# Substitutions in a nanobody modelled against an archaeal signal peptidase I

The target, an archaeal signal peptidase I or possibly one domain of it: MEVLKGNFNEGNEKHRGWIIGHFIDEKSPFHSKDFEIKWGRYKKGDSKISIGKNLKSETLTIMIHGRLKIIFPEYKKTFILDKEGDYLFFPKNISHSWVAEEDCMIIGIRWPSIPNDQKIV

The starting binder, a nanobody (VHH): QVQLQESGGGLVQAGGSLKLSCTASGLTFRDYGLGWFRQIARKKREFVASIAVNDLITNYLDSVKGRFIISRDDAKNTLYLQMNSLKPEDTAVYYCAAIDPDSEIVRYENFQYWGQGTQVTVSS

The site centres on the target's G45–K48 strand and the following loop, I49–I51. The binder's CDR3 makes backbone hydrogen bonds to target S47 and I49, with salt bridges to R16, K43 and D46 around them. CDR2 meets the same loop and reaches target I71 and S97.

Structures and outcomes alike come from computational prediction, with nothing measured in an assay. Numbering is sequential along each chain and follows no antibody scheme. Each trial changes the working design, meaning the best binder so far, and is compared with it.

## Trial 1: V53->I

V53->I, in CDR2, leaves the binder no more or less sticky in the prediction. Both residues make a backbone hydrogen bond to target I49 and lie against S50. The extra carbon of isoleucine adds packing on I49, apparently too little to matter alone, and the starting sequence remains the working design.

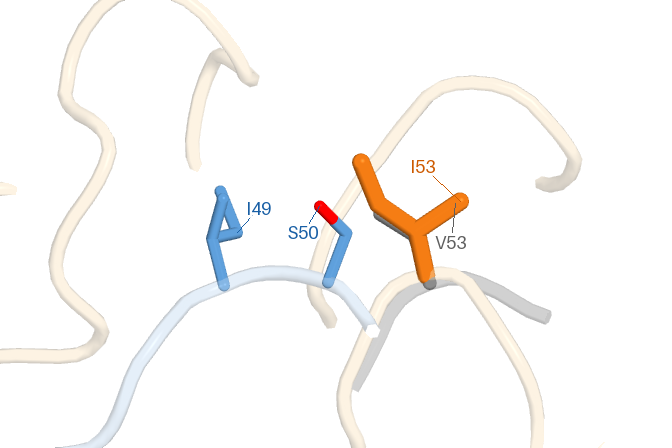
V53->I beside target I49 and S50, with the old side chain gray, the new one orange and target residues blue. These views use one predicted model apiece and draw its polar contacts as dashes; the text goes by what most predictions agree on, which may be fewer bonds.

## Trial 2: V53->I + P101->K + E104->D

For this binder, V53->I + P101->K + E104->D is predicted to help binding. I53 rests on target I49 in place of S50, while position 101 in CDR3 only grazes I49 before and after. The shorter acid at 104 keeps its backbone bond to I49 and moves its salt bridge from target R16 to K48. V53->I was neutral alone and the other two are not isolated, so the credit belongs to the set. All three carry forward.

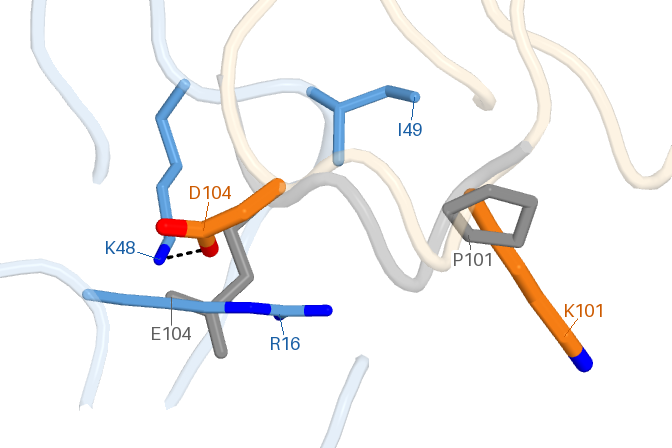
E104->D and P101->K with target R16, K48 and I49.

## Trial 3: N54->S

The N54->S variant has higher predicted affinity than the working design. This CDR2 position lies against target I51 either way, but its neighbours shift: binder L56 gains target P73, binder I57 trades target I71 for S50, and binder I99 leaves target I49. A smaller side chain may let CDR2 settle more comfortably against the target loop. S54 is kept.

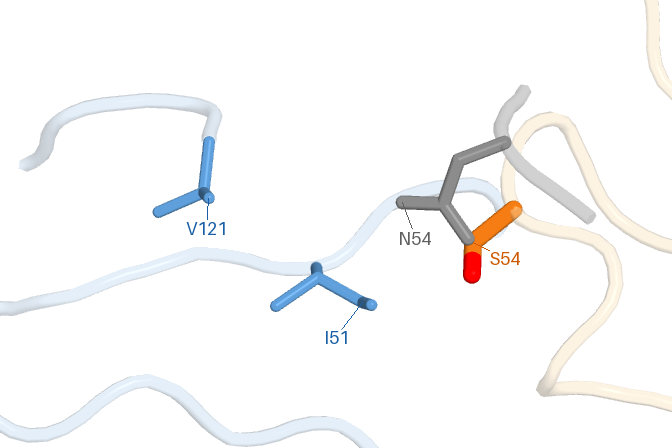
N54->S near target I51 and V121.

## Trial 4: D104->Y

D104->Y renders the modelled binder about as sticky as before. In the working design, D104 forms salt bridges with both target R16 and K48. Tyrosine gives these up, and binder D102 loses its hydrogen bond to R16. Packing on R16 and the backbone bond to target I49 survive, suggesting that they matter more here than the charge. D104 stays.

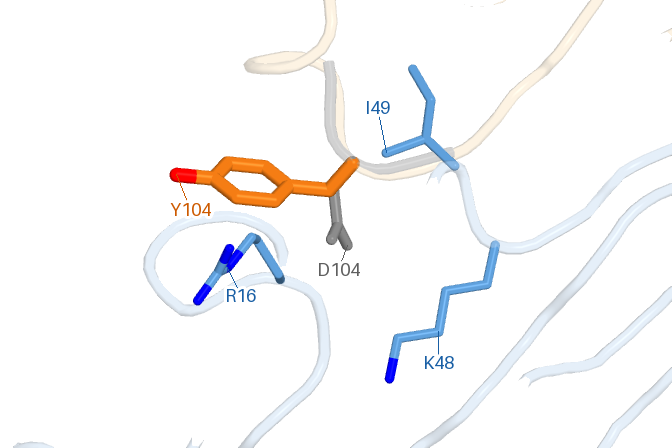
D104->Y with target R16, K48 and I49.

## Trial 5: R107->Q

R107->Q, in CDR3, greatly hinders predicted binding. Arginine lies against target K43 and D46 and forms a salt bridge with the latter. Glutamine still hydrogen-bonds to D46, but a neutral amide is probably a poor replacement for the ion pair. Elsewhere, binder D62 comes near the like-charged target E102, and binder D104 loses packing on target K48. R107 is retained.

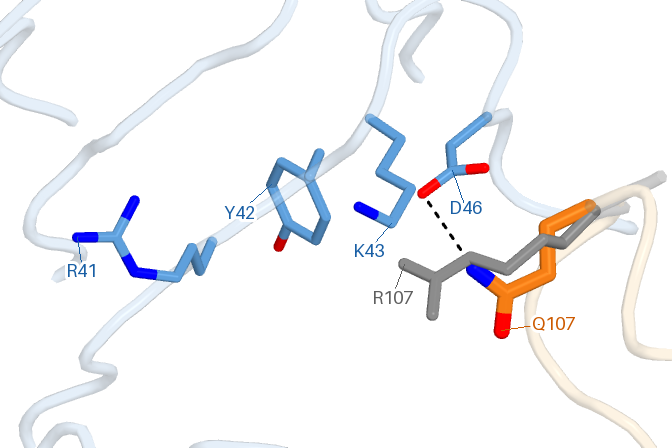
R107->Q among target R41, Y42, K43 and D46.

## Trial 6: D104->N

With D104->N, computed affinity is similar to that of the working design. Asparagine has nearly the shape of aspartate without its charge, so the salt bridges give way to a hydrogen bond with target K48. Packing on target R16 and the backbone bond to I49 persist. As with tyrosine, the charge looks dispensable, and the working design is unchanged.

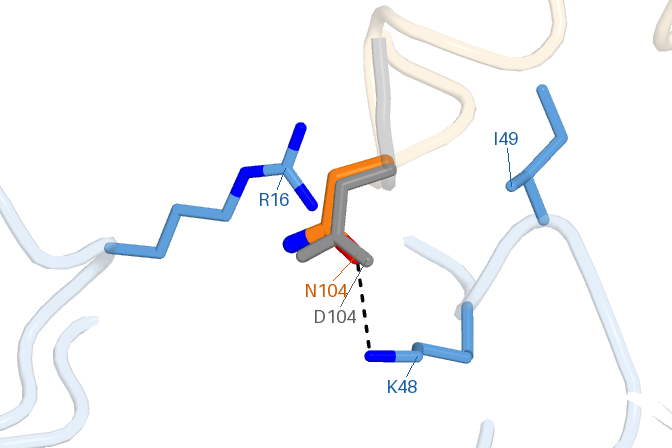
D104->N beside target R16, K48 and I49.

## Trial 7: I53->V + D104->E + Y108->L

I53->V + D104->E + Y108->L makes the binder less sticky in the prediction. Valine keeps the contacts of I53 with target I49. Glutamate holds the salt bridge to target R16 but loses K48. At CDR3 position 108, a tyrosine that skims target K44 becomes a leucine resting on G45. The loss cannot be assigned to any one substitution, and none is kept.

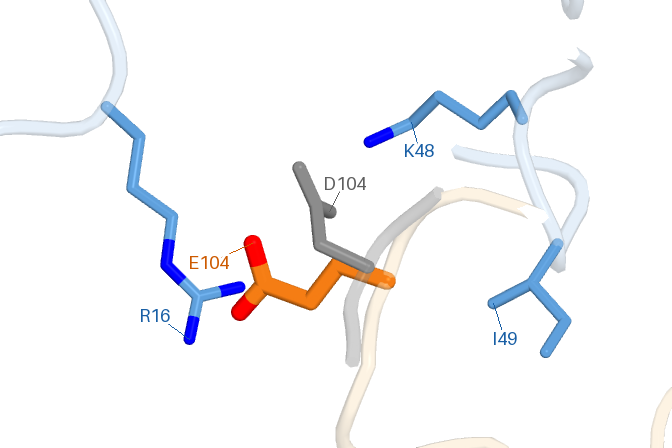
D104->E with target R16, K48 and I49.

## Trial 8: S54->L

For this binder, S54->L is expected to hinder binding severely. Leucine touches target I51 as serine does, and pairing two aliphatic side chains would ordinarily look attractive. However, binder I57 leaves target S50 and binder R107 leaves target K43, although binder I99 regains target I49. The likely reading is that bulk at 54 disturbs how the binder sits. Serine stays.

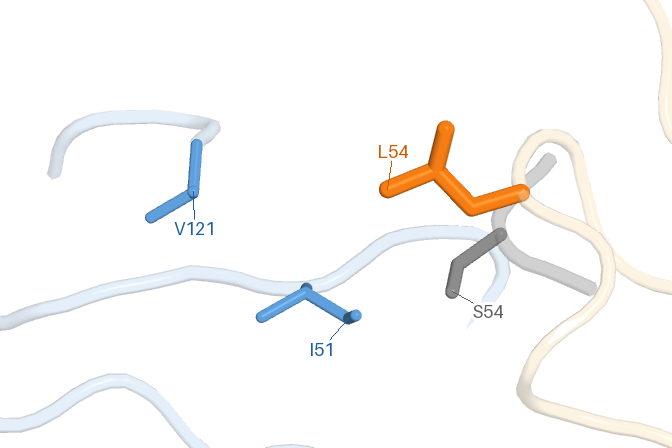
S54->L near target I51 and V121.

## Trial 9: V106->H

The V106->H variant has far lower predicted affinity. This CDR3 valine pairs its backbone with target S47 and lays its side chain against I49. Histidine preserves both contacts and adds a hydrogen bond to S47. Yet binder I53, S54 and I57 lose their packing on target I49, S50 and I51 respectively, while I57 picks up target I71. The larger, polar ring plausibly unseats CDR2 from the loop. V106 remains.

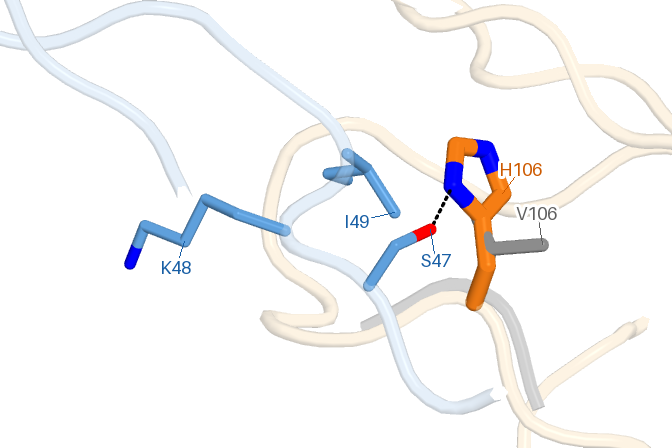
V106->H against target S47, K48 and I49.

## Trial 10: Y108->K

Y108->K renders the binder stickier toward the target in the model. Tyrosine makes only glancing contact with target K44, and lysine has no consistent partner on the target at all, so the contacts do not explain the gain. K108 joins the working design.

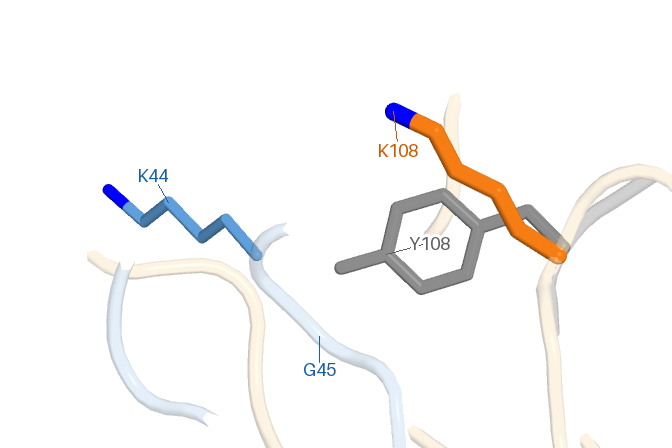
Y108->K near target K44 and G45.

## Trial 11: G33->R

G33->R, in CDR1, sharply hinders predicted binding. The glycine just brushes target I49, and with arginine the binder cannot be placed reliably, so there are no new contacts to read. A long, charged side chain may not fit where there was none, or the binder may need the backbone freedom of glycine. G33 is kept.

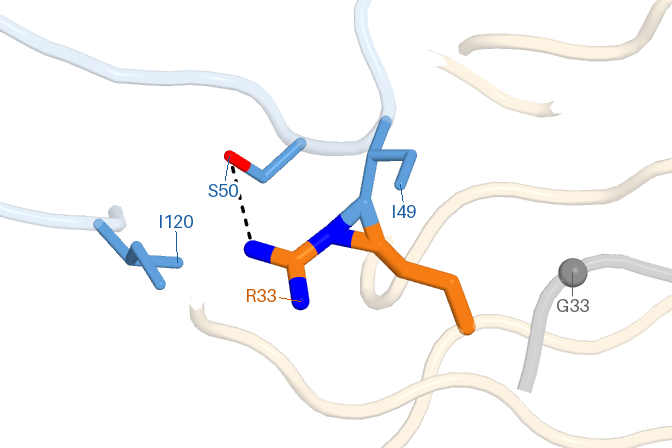
G33->R with target I49, S50 and I120.

## Trial 12: S54->D

With S54->D, computed affinity falls below that of the working design. Aspartate keeps the contact with target I51, hydrogen-bonds to its backbone and also reaches S50. Meanwhile binder D104 loses its salt bridge to target K48. The richer local contacts bring no net benefit, which fits a preference for a small, uncharged residue at 54. Serine stays.

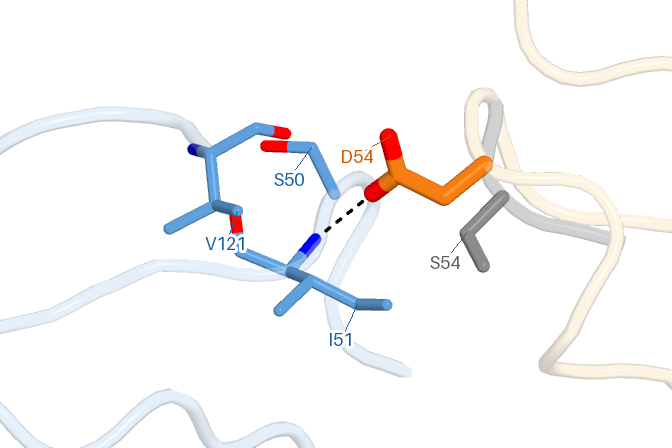
S54->D beside target S50, I51 and V121.

## Trial 13: V106->T

V106->T leaves the binder far less sticky in the prediction. Valine contacts target S47 and I49, whereas the threonine variant yields no trustworthy binding arrangement. The two residues are nearly the same shape, with a hydroxyl replacing a methyl, so polarity beside the nonpolar I49 is a plausible cause. That would also fit the histidine result. V106 is retained.

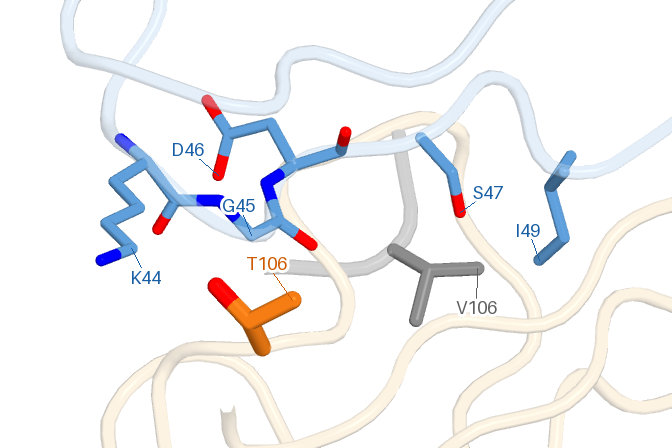
V106->T, laid onto the earlier design's pose, with target K44, G45, D46, S47 and I49.

## Trial 14: N59->T

For this binder, N59->T in CDR2 helps predicted binding. Asparagine hydrogen-bonds to the backbone of target G45 and touches both G45 and V99. Threonine keeps only the packing on G45, so no new contact accounts for the improvement. A shorter side chain may simply sit more easily against this strand. T59 carries forward.

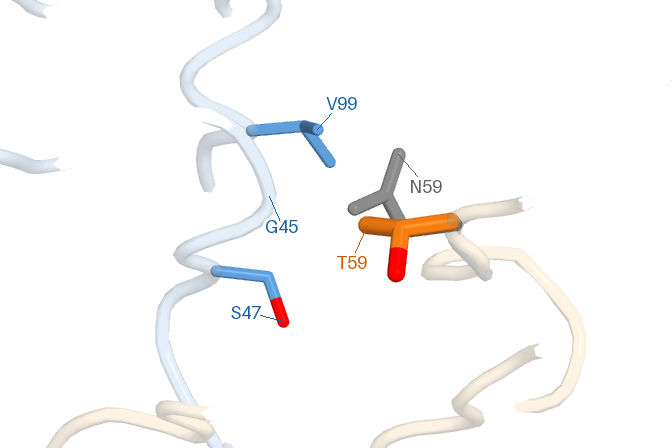
N59->T near target G45, S47 and V99.

## Trial 15: T59->S

The T59->S variant has much the same predicted affinity as the working design. Serine stays against target G45 and restores the hydrogen bond to its backbone. That bond appears to count for little, since the two short hydroxyl side chains do about equally well with or without it. T59 stays.

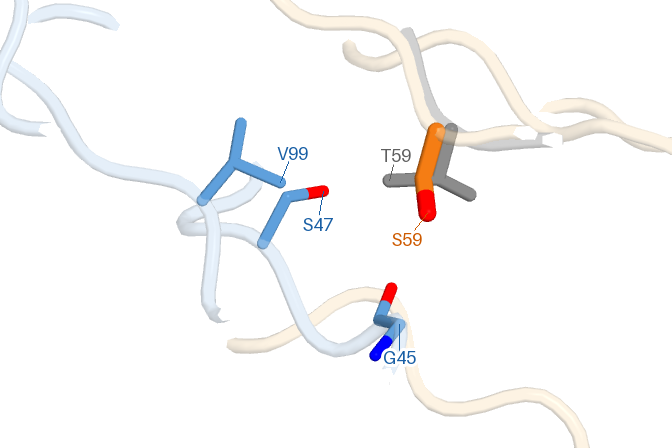
T59->S with target G45, S47 and V99.

## Trial 16: T58->K + K101->V + V106->H

T58->K + K101->V + V106->H renders the modelled binder much less sticky. CDR2 position 58 loses a faint contact with target V99, and V101 only skims target I49, S50 and I120. H106 again adds a hydrogen bond to target S47, while binder A52, S54 and T59 come away from target I49, I51 and G45. Histidine is the natural suspect given its earlier effect alone, though the others may contribute. None is kept.

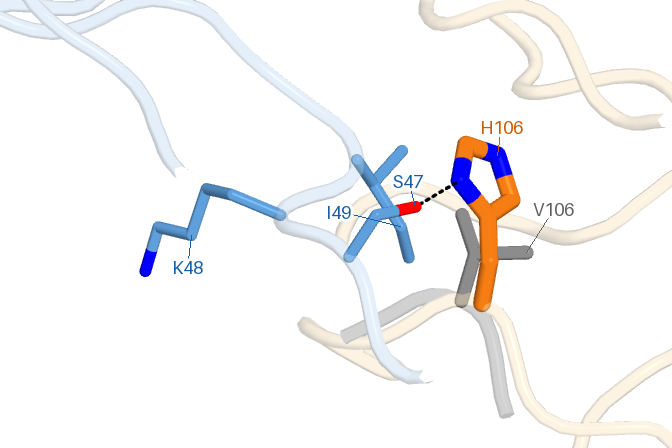
V106->H beside target S47, K48 and I49.

## Trial 17: S54->N + D104->E + I105->R

S54->N + D104->E + I105->R is predicted to hinder binding greatly. N54 swaps packing on target I51 for hydrogen bonds to the backbone of I51 and V121. E104 forms a salt bridge with target K38 in place of R16 and K48.

In CDR3, I105 lies against target Y42, D46 and W98. Arginine keeps those contacts and adds a salt bridge to D46 and a bond to the backbone of target R41, but it brings its charge close to K38. That may be costly on a partly aromatic surface, although the set also reverses the favorable N54->S and the effects cannot be separated. The working design stands.

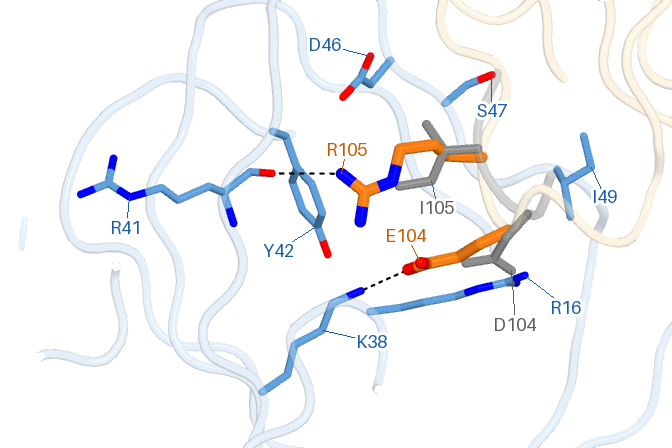
I105->R and D104->E among target R16, K38, R41, Y42, D46, S47 and I49.

## Trial 18: R107->L

With R107->L, expected affinity is far lower than for the working design. Leucine scarcely reaches target D46, losing the salt bridge and the packing on both D46 and K43. Binder D104 also loses its salt bridge to target R16. Since both glutamine and leucine do badly, pairing with D46 seems to outweigh any repulsion between the arginine and K43. R107 stays.

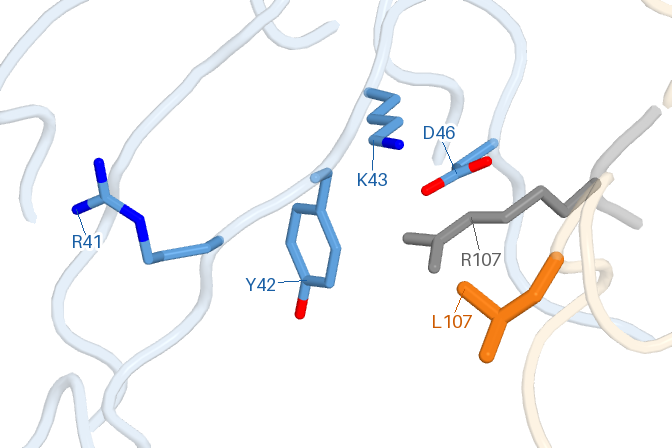
R107->L with target R41, Y42, K43 and D46.

## The final design

The best design overall is the one reached in trial 14. It carries V53->I + N54->S + N59->T + P101->K + E104->D + Y108->K and is predicted to bind far better than the start, with a confidently modelled interface.

Its sequence: QVQLQESGGGLVQAGGSLKLSCTASGLTFRDYGLGWFRQIARKKREFVASIAISDLITTYLDSVKGRFIISRDDAKNTLYLQMNSLKPEDTAVYYCAAIDKDSDIVRKENFQYWGQGTQVTVSS

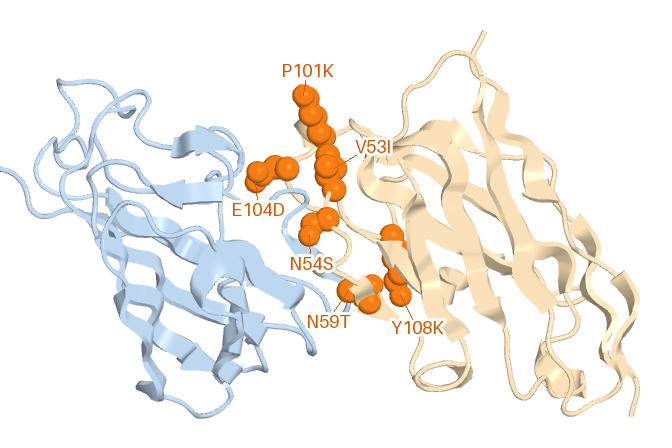
The final complex, with the target pale blue, the binder pale orange and side chains that differ from the start as orange spheres.

## What this target wants from a binder

The predictions favor a binder that pairs its backbone with the target's strand and loop, through V106 to target S47 and through positions 53 and 104 to target I49. The clearest side-chain preferences in CDR3 are a compact, nonpolar valine at 106 against I49 and an arginine at 107 paired with target D46. Isoleucine at 105 covers target Y42 and W98, though its contribution is never isolated. Position 104 is more forgiving, with aspartate, asparagine and tyrosine faring alike.

In CDR2, the predictions favor small hydroxyl side chains: serine at 54 against target I51, and threonine or serine at 59 against target G45. Valine or isoleucine serves at 53. At the edge of the interface, lysine is preferred to tyrosine at 108 for reasons the contacts do not reveal.

The changes to avoid in these models are arginine at 33, bulk or negative charge at 54, polar residues at 106 and loss of the positive charge at 107. An added hydrogen bond is a poor guide on its own, as those gained at 54, 59 and 106 bring no improvement in predicted binding.